# Editing a minibinder against a Vibrio protein tyrosine phosphatase

A tryptophan, the bulkiest of the amino acids, sat in a loop at one side of the binding site on this Vibrio protein tyrosine phosphatase. The rest of the site mixed hydrophobic and charged residues, and a 67-residue minibinder faced it with two strands and a helix. All structures and outcomes here came from computation, and none was measured in a lab.

Target sequence: MFDSILVLCTGNICRSPFGEALLKKLKPELKVSSAGVGVQSNKLAGLPADPLAVKVAGQYGIDIAQHRSRQVTQQDIDAVDVILVMERKQIDQLCELFPLARSKTVLFGHWVGISTIDDPFRQGEEAFERAFSLIENAAEAWKRKLS

Starting binder: MKFETLDELFDYLDKNPKTKINLIFHGLEFNEEDDRFQTYFEVDGEKYKAPGSQTKKLIKELKKYLQ

At each step, a script edited the baseline, meaning the best design so far. Edited positions always belong to the binder.

## Step 1: L28Y, F37W, K63H

L28, in the binder's first strand, lay against target K104 and V106. F37, in the second strand, nestled among target F2, V106, W111 and W142, while K63, in the interface helix, formed a salt bridge with target D78 and touched L100.

The predicted effect was strongly negative, and the model could not place the binder reliably. Two larger rings may have crowded the interface, and histidine, usually uncharged, would be a poor partner for D78.

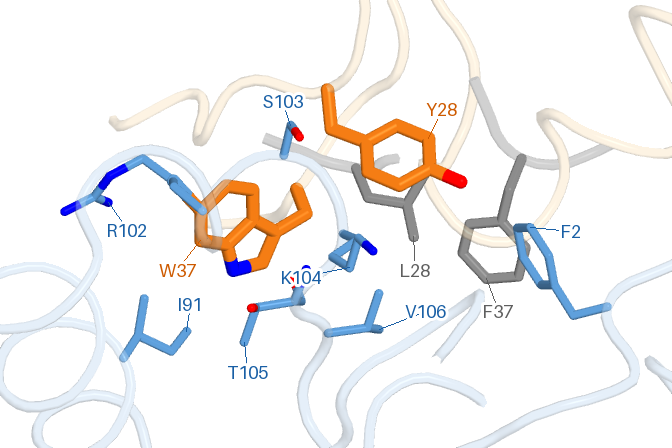
L28Y and F37W near target F2, K104 and V106, with old side chains in gray, new ones in orange and target residues in blue. These views use one predicted model apiece and draw its polar contacts as dashes; some don't hold up in repeat predictions, and the text doesn't count them.

## Step 2: V43I, G52A, I59V

V43, in the second strand, had no lasting contact with the target. In the helix, G52 grazed target F2 and D81, and I59 rested on target L100.

The calculation heavily disfavored the set. I43 stayed clear, A52 settled against F2 and V59 still reached L100. Elsewhere, binder L28 lost target V106, K56 lost target V80, and the bridge from K63 to target D78 broke. The methyl added at 52 may have nudged the binder out of position.

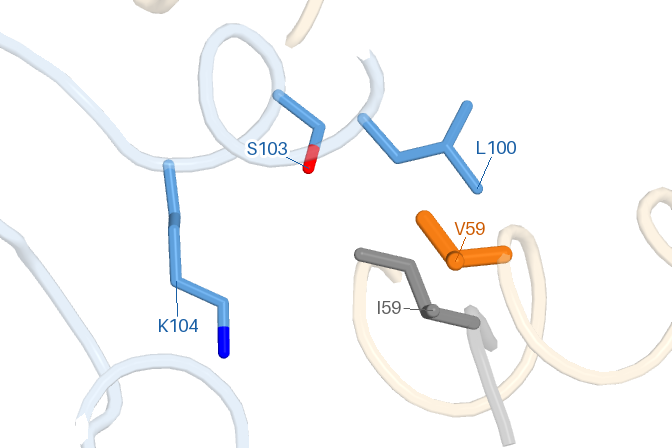
I59V beside target L100, S103 and K104.

## Step 3: F30W, T39D, T55N

F30, in the first strand, leaned on target W111. T39, in the second, hydrogen-bonded to the backbone of target S103, and helix residue T55 lay against target S103 and K104.

The predicted effect was large and negative, with no dependable bound structure. Aspartate may have put a charge where a neutral hydroxyl fitted better, though the larger residues at 30 and 55 could also have interfered.

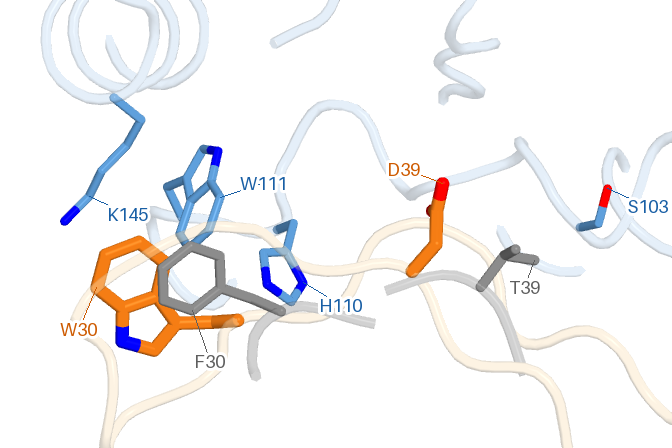
F30W and T39D with target S103, H110 and W111.

## Step 4: L23E, F37W, I59T

L23, in the first strand, and I59 both touched target L100. F37 occupied the hydrophobic patch around target F2 and W142.

This combination was sharply disfavored, and its placement was uncertain. Glutamate and threonine made the surroundings of L100 more polar, which probably suited a leucine poorly. The bulk of W37 was another suspect.

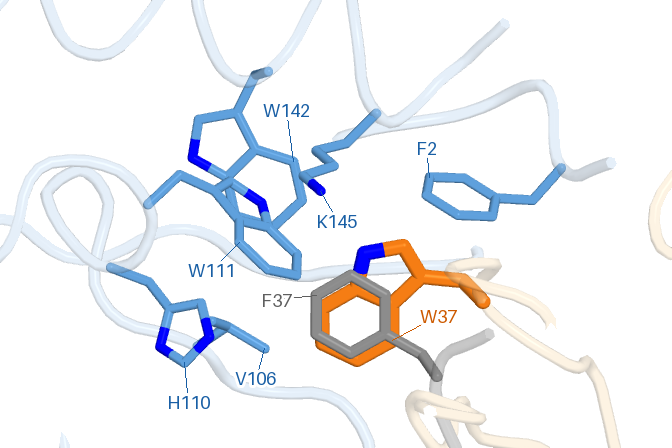
F37W among target F2, V106, W111 and W142.

## Step 5: L23F, T55A

L23 contacted target L100, and T55 sat against target S103 and K104.

The pair had a strongly negative predicted effect and gave no trustworthy pose. Phenylalanine may have been awkward in a leucine's space, or alanine too short to replace threonine's packing.

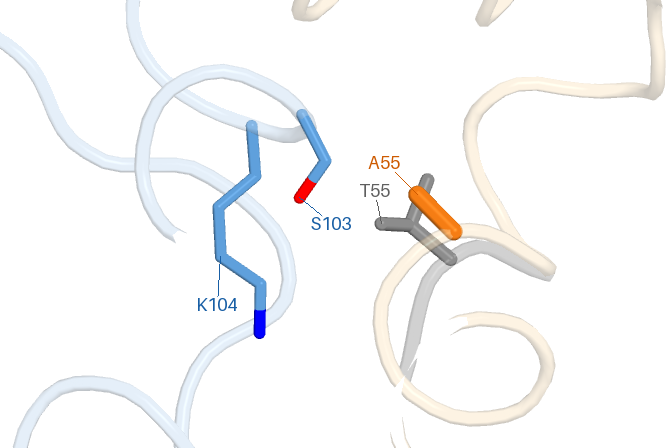
T55A near target S103 and K104, with the variant overlaid on the baseline pose.

## Step 6: H26K, I59W

H26, in the first strand, only brushed target R102, while I59 lay on target L100.

The calculation disfavored these edits by a wide margin, leaving the binding mode unresolved. Lysine brought a positive charge near an arginine, and tryptophan likely needed more room than the helix had beside L100.

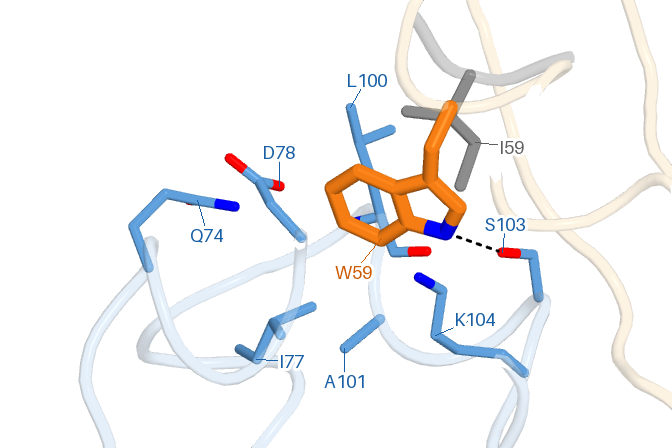
I59W near target D78, L100 and K104.

## Step 7: L28Q, F30Y, F37L

The original residues formed a hydrophobic group: L28 on target K104 and V106, F30 on W111, and F37 on F2, V106, W111 and W142.

The predicted effect was severely negative, and no convincing complex emerged. A polar amide at 28 and a smaller side chain at 37 plausibly weakened the packing around V106. The tyrosine's own effect could not be separated.

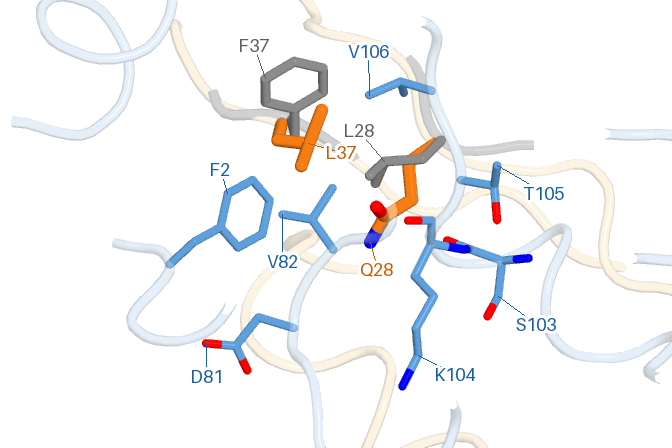
L28Q and F37L near target F2, K104 and V106, overlaid on the baseline pose.

## Step 8: L28M, S53A, I59V

L28 touched target K104 and V106. In the helix, S53 lay against target M1 and I59 against target L100.

The calculation favored this trio, and it became the baseline. M28 kept leucine's partners and also reached target F2 and S103. A53 only skimmed M1, F2 and D81, and V59 stayed on L100. Methionine's long, flexible chain probably followed the surface better than branched leucine, although no edit was tested alone. I59V had also been part of the disfavored step 2, so its context seemed to matter.

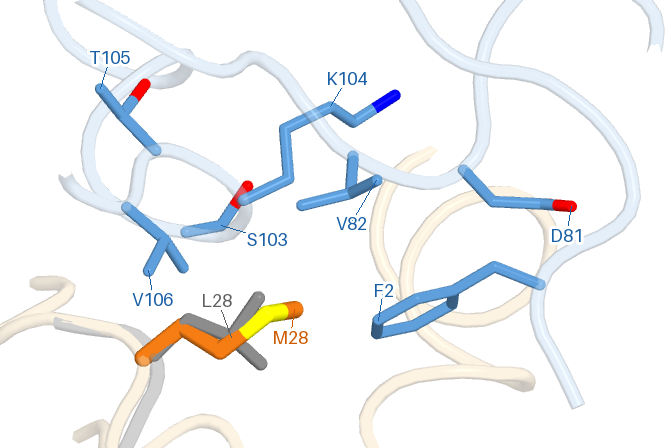
L28M among target F2, S103, K104 and V106.

## Step 9: H26F, F30L

H26 made glancing contact with target R102, and F30 rested on target W111.

Against the new baseline, the predicted effect was steeply negative, with no reliable docking. Leucine gave up the ring that had met W111, a plausible cost, and phenylalanine removed a polar group near R102.

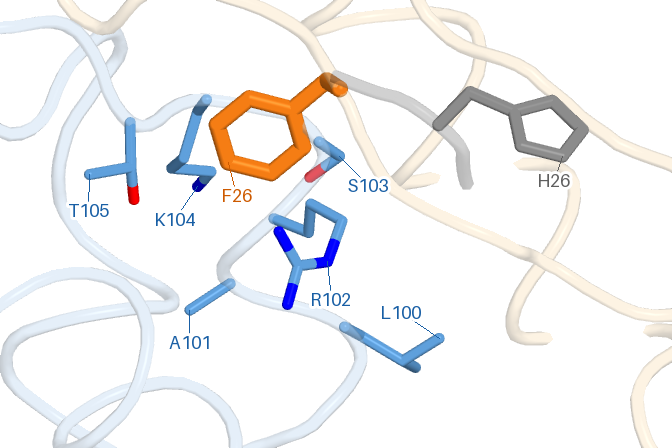
H26F near target R102 and S103, overlaid on the baseline pose.

## Step 10: F25Y, A53S

F25, in the first strand, pressed against target L100, R102 and S103. A53 lightly touched target M1, F2 and D81.

Both edits added a hydroxyl, and together they were strongly disfavored, leaving the pose in doubt. Serine at 53 had been compatible with the starting interface, so suspicion fell more on Y25, whose hydroxyl may have lacked room or a partner.

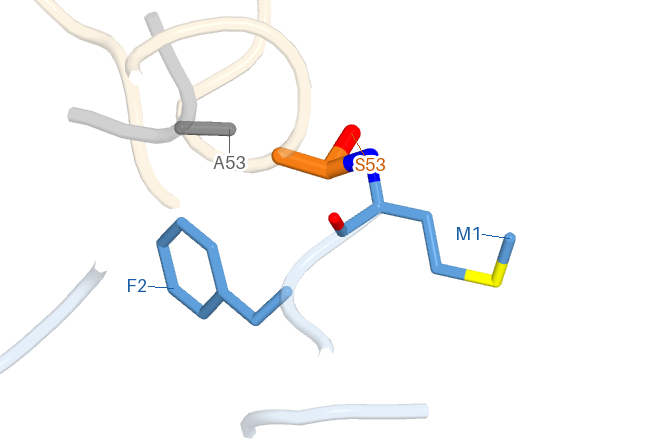
A53S beside target M1 and F2.

## Step 11: M28S, V59I

M28 stretched across target F2, S103, K104 and V106, and V59 met target L100.

A large negative effect was predicted, and the binder had no well-defined position. V59I merely restored the starting residue, so the likelier cause was serine, too small and polar to cover methionine's surface.

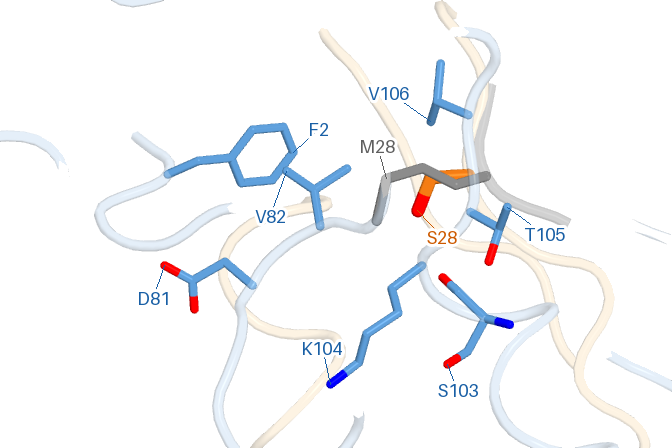
M28S near target F2, K104 and V106, overlaid on the baseline pose.

## Step 12: H26L, G27A, G52K

H26 and its strand neighbor G27 grazed target R102. G52 was just within reach of target F2 and D81.

The calculation came out heavily against the set and produced no credible complex. The slight original contacts explained little. Glycine can allow close approach or unusual backbone angles, and either may have been lost.

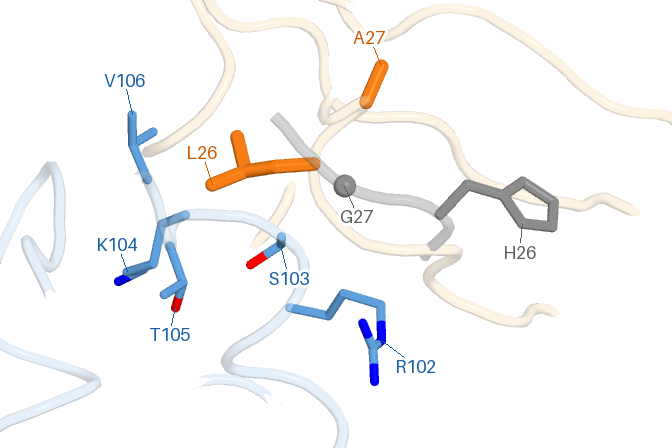
H26L and G27A near target R102 and S103, overlaid on the baseline pose.

## Step 13: L23M, T39S

In this baseline, L23 only brushed target L100. T39 still hydrogen-bonded to the backbone of target S103.

The predicted effect was strongly negative, and the placement unreliable. The contacts offered no clear reason for such conservative edits to cost so much. Serine kept the hydroxyl, but threonine's methyl may have helped orient it.

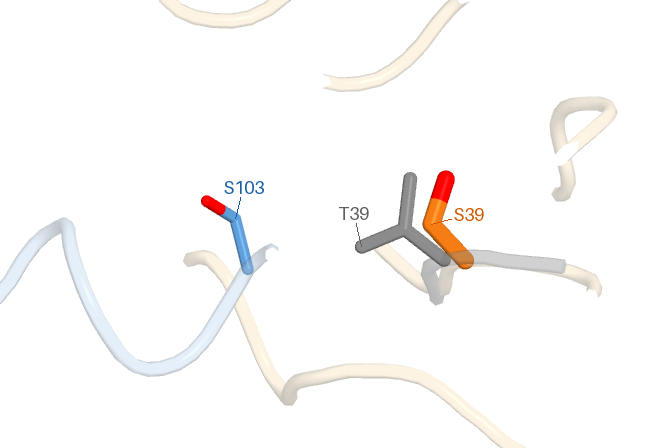
T39S beside target S103, overlaid on the baseline pose.

## Step 14: R36E, F37D, A53D

R36, in the second strand, had no persistent target contact. F37 now touched target H110 as well as F2, V106, W111 and W142, and A53 sat close to target M1, F2 and D81.

These acidic edits were greatly disfavored, with no secure pose. D37 would have placed a charge in a hydrophobic patch, and D53 may have been repelled by D81.

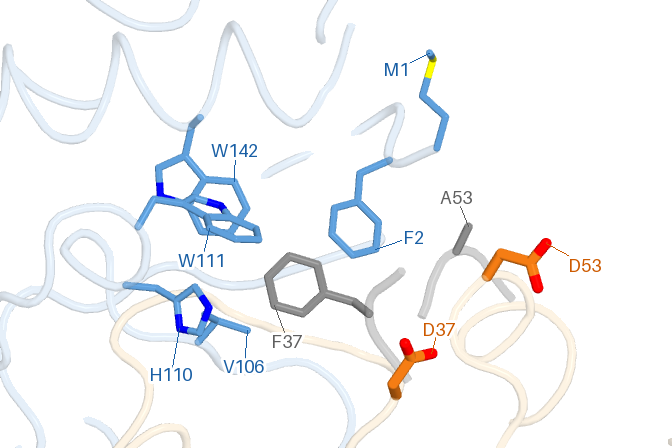
F37D and A53D near target M1, F2, W111 and W142, overlaid on the baseline pose.

## Step 15: F30Y, V59T

F30 lay against target W111, and V59 against target L100.

The predicted effect was roughly neutral, so the baseline was kept. Y30 preserved the contact with W111. T59 left L100 and only skimmed S103, while binder T55 gained a hydrogen bond to the backbone of target D81. Lost packing and new bonding may have offset each other.

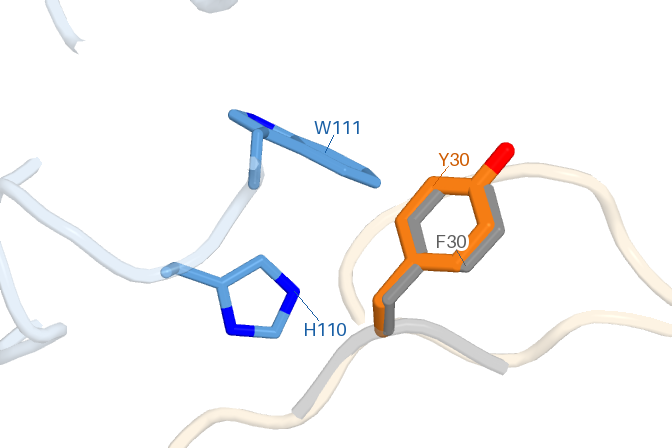
F30Y beside target H110 and W111.

## Step 16: F37Y, K56W, K63L

F37 filled the patch beside target W111 and W142. In the helix, K56 touched target V80 and formed a salt bridge with D81, while K63 paired with target D78 and touched L100.

The calculation strongly disfavored the variant and could not settle its position. Neither replacement for lysine could form a salt bridge, which probably hurt, and Y37 added a hydroxyl to largely nonpolar surroundings.

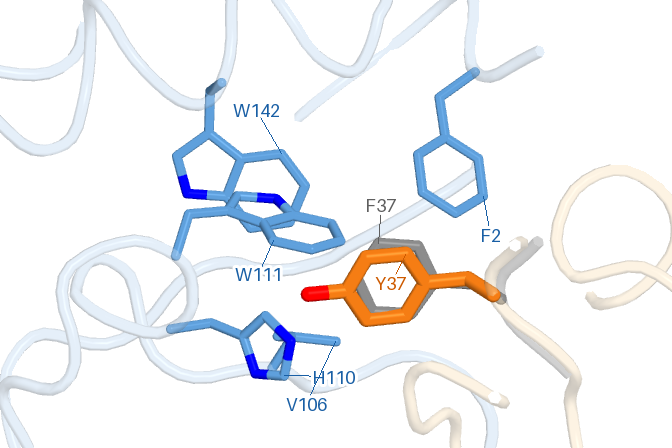
F37Y among target F2, V106, W111 and W142, overlaid on the baseline pose.

## Step 17: F30Y, F37Y, V59K

F30 and F37 both contacted target W111, with F37 also reaching F2, V106, H110 and W142. V59 rested on target L100.

The predicted effect was large and negative, without a dependable structure. Y30 had been tolerated in step 15, pointing instead to the hydroxyl at 37 or the long, charged lysine beside L100.

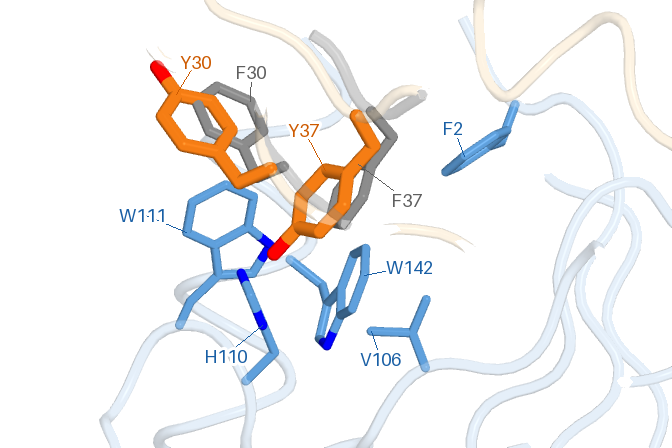
F37Y and F30Y near target H110, W111 and W142, overlaid on the baseline pose.

## Step 18: F30Y, D34E

F30 leaned on target W111. D34, in the loop between the strands, made no consistent contact with the target.

This pair was favored by the calculation and became the baseline. Y30 stayed on W111, and E34 likewise found no steady partner. The contacts did not explain the gain, and neither edit could be credited alone.

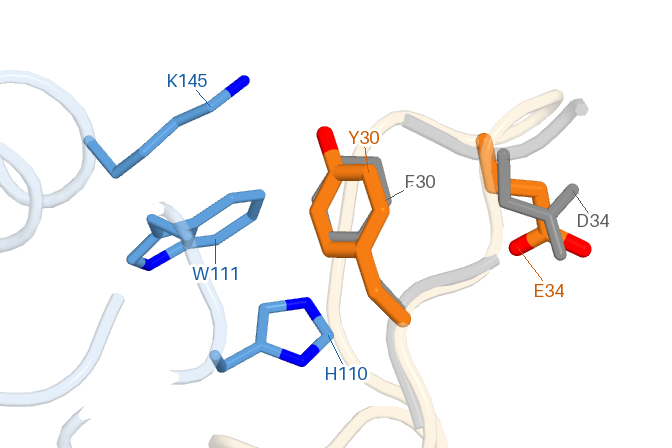
F30Y and D34E near target H110, W111 and K145.

## What the predictions favor

The best design carried L28M, S53A and I59V from step 8, plus F30Y and D34E from step 18. The calculation favored it far above the start and modelled its interface with confidence.

Final binder: MKFETLDELFDYLDKNPKTKINLIFHGMEYNEEEDRFQTYFEVDGEKYKAPGAQTKKLVKELKKYLQ

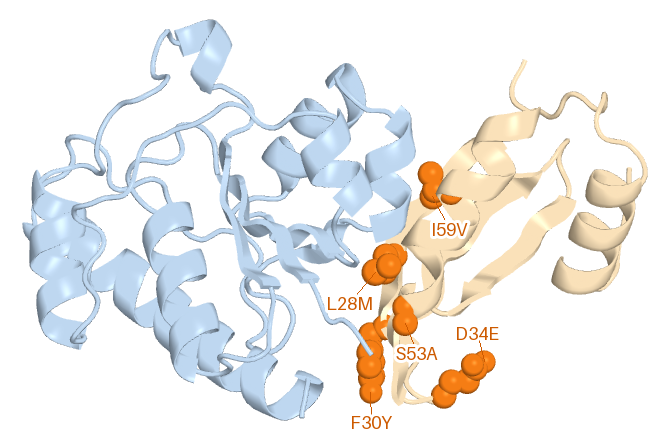
The final complex, with the target in pale blue, the binder in pale orange and side chains that differ from the start as orange spheres.

The predictions favored hydrophobic side chains of the right size on the binder's strands. F37 met target F2, V106, H110, W111 and W142, and every variant replacing it fared far worse. The best design also had flexible methionine at 28 across target F2, S103, K104 and V106, and phenylalanine at 25 on L100, R102 and S103. At 30, phenylalanine or tyrosine suited target W111.

On the helix, the favored design used compact residues: A53 by target M1, T55 on S103 and K104, and V59 on L100. Polar links completed the interface, with binder T39 bonded to the backbone of target S103, and K56 and K63 paired with target D81 and D78.

The predictions argued against charges on the hydrophobic patches, a large ring at 59, small or polar residues at 28, and replacing the glycines at 27 and 52 or the salt-bridging lysines. Because edits always came in groups, these cautions remain inferences about computed structures.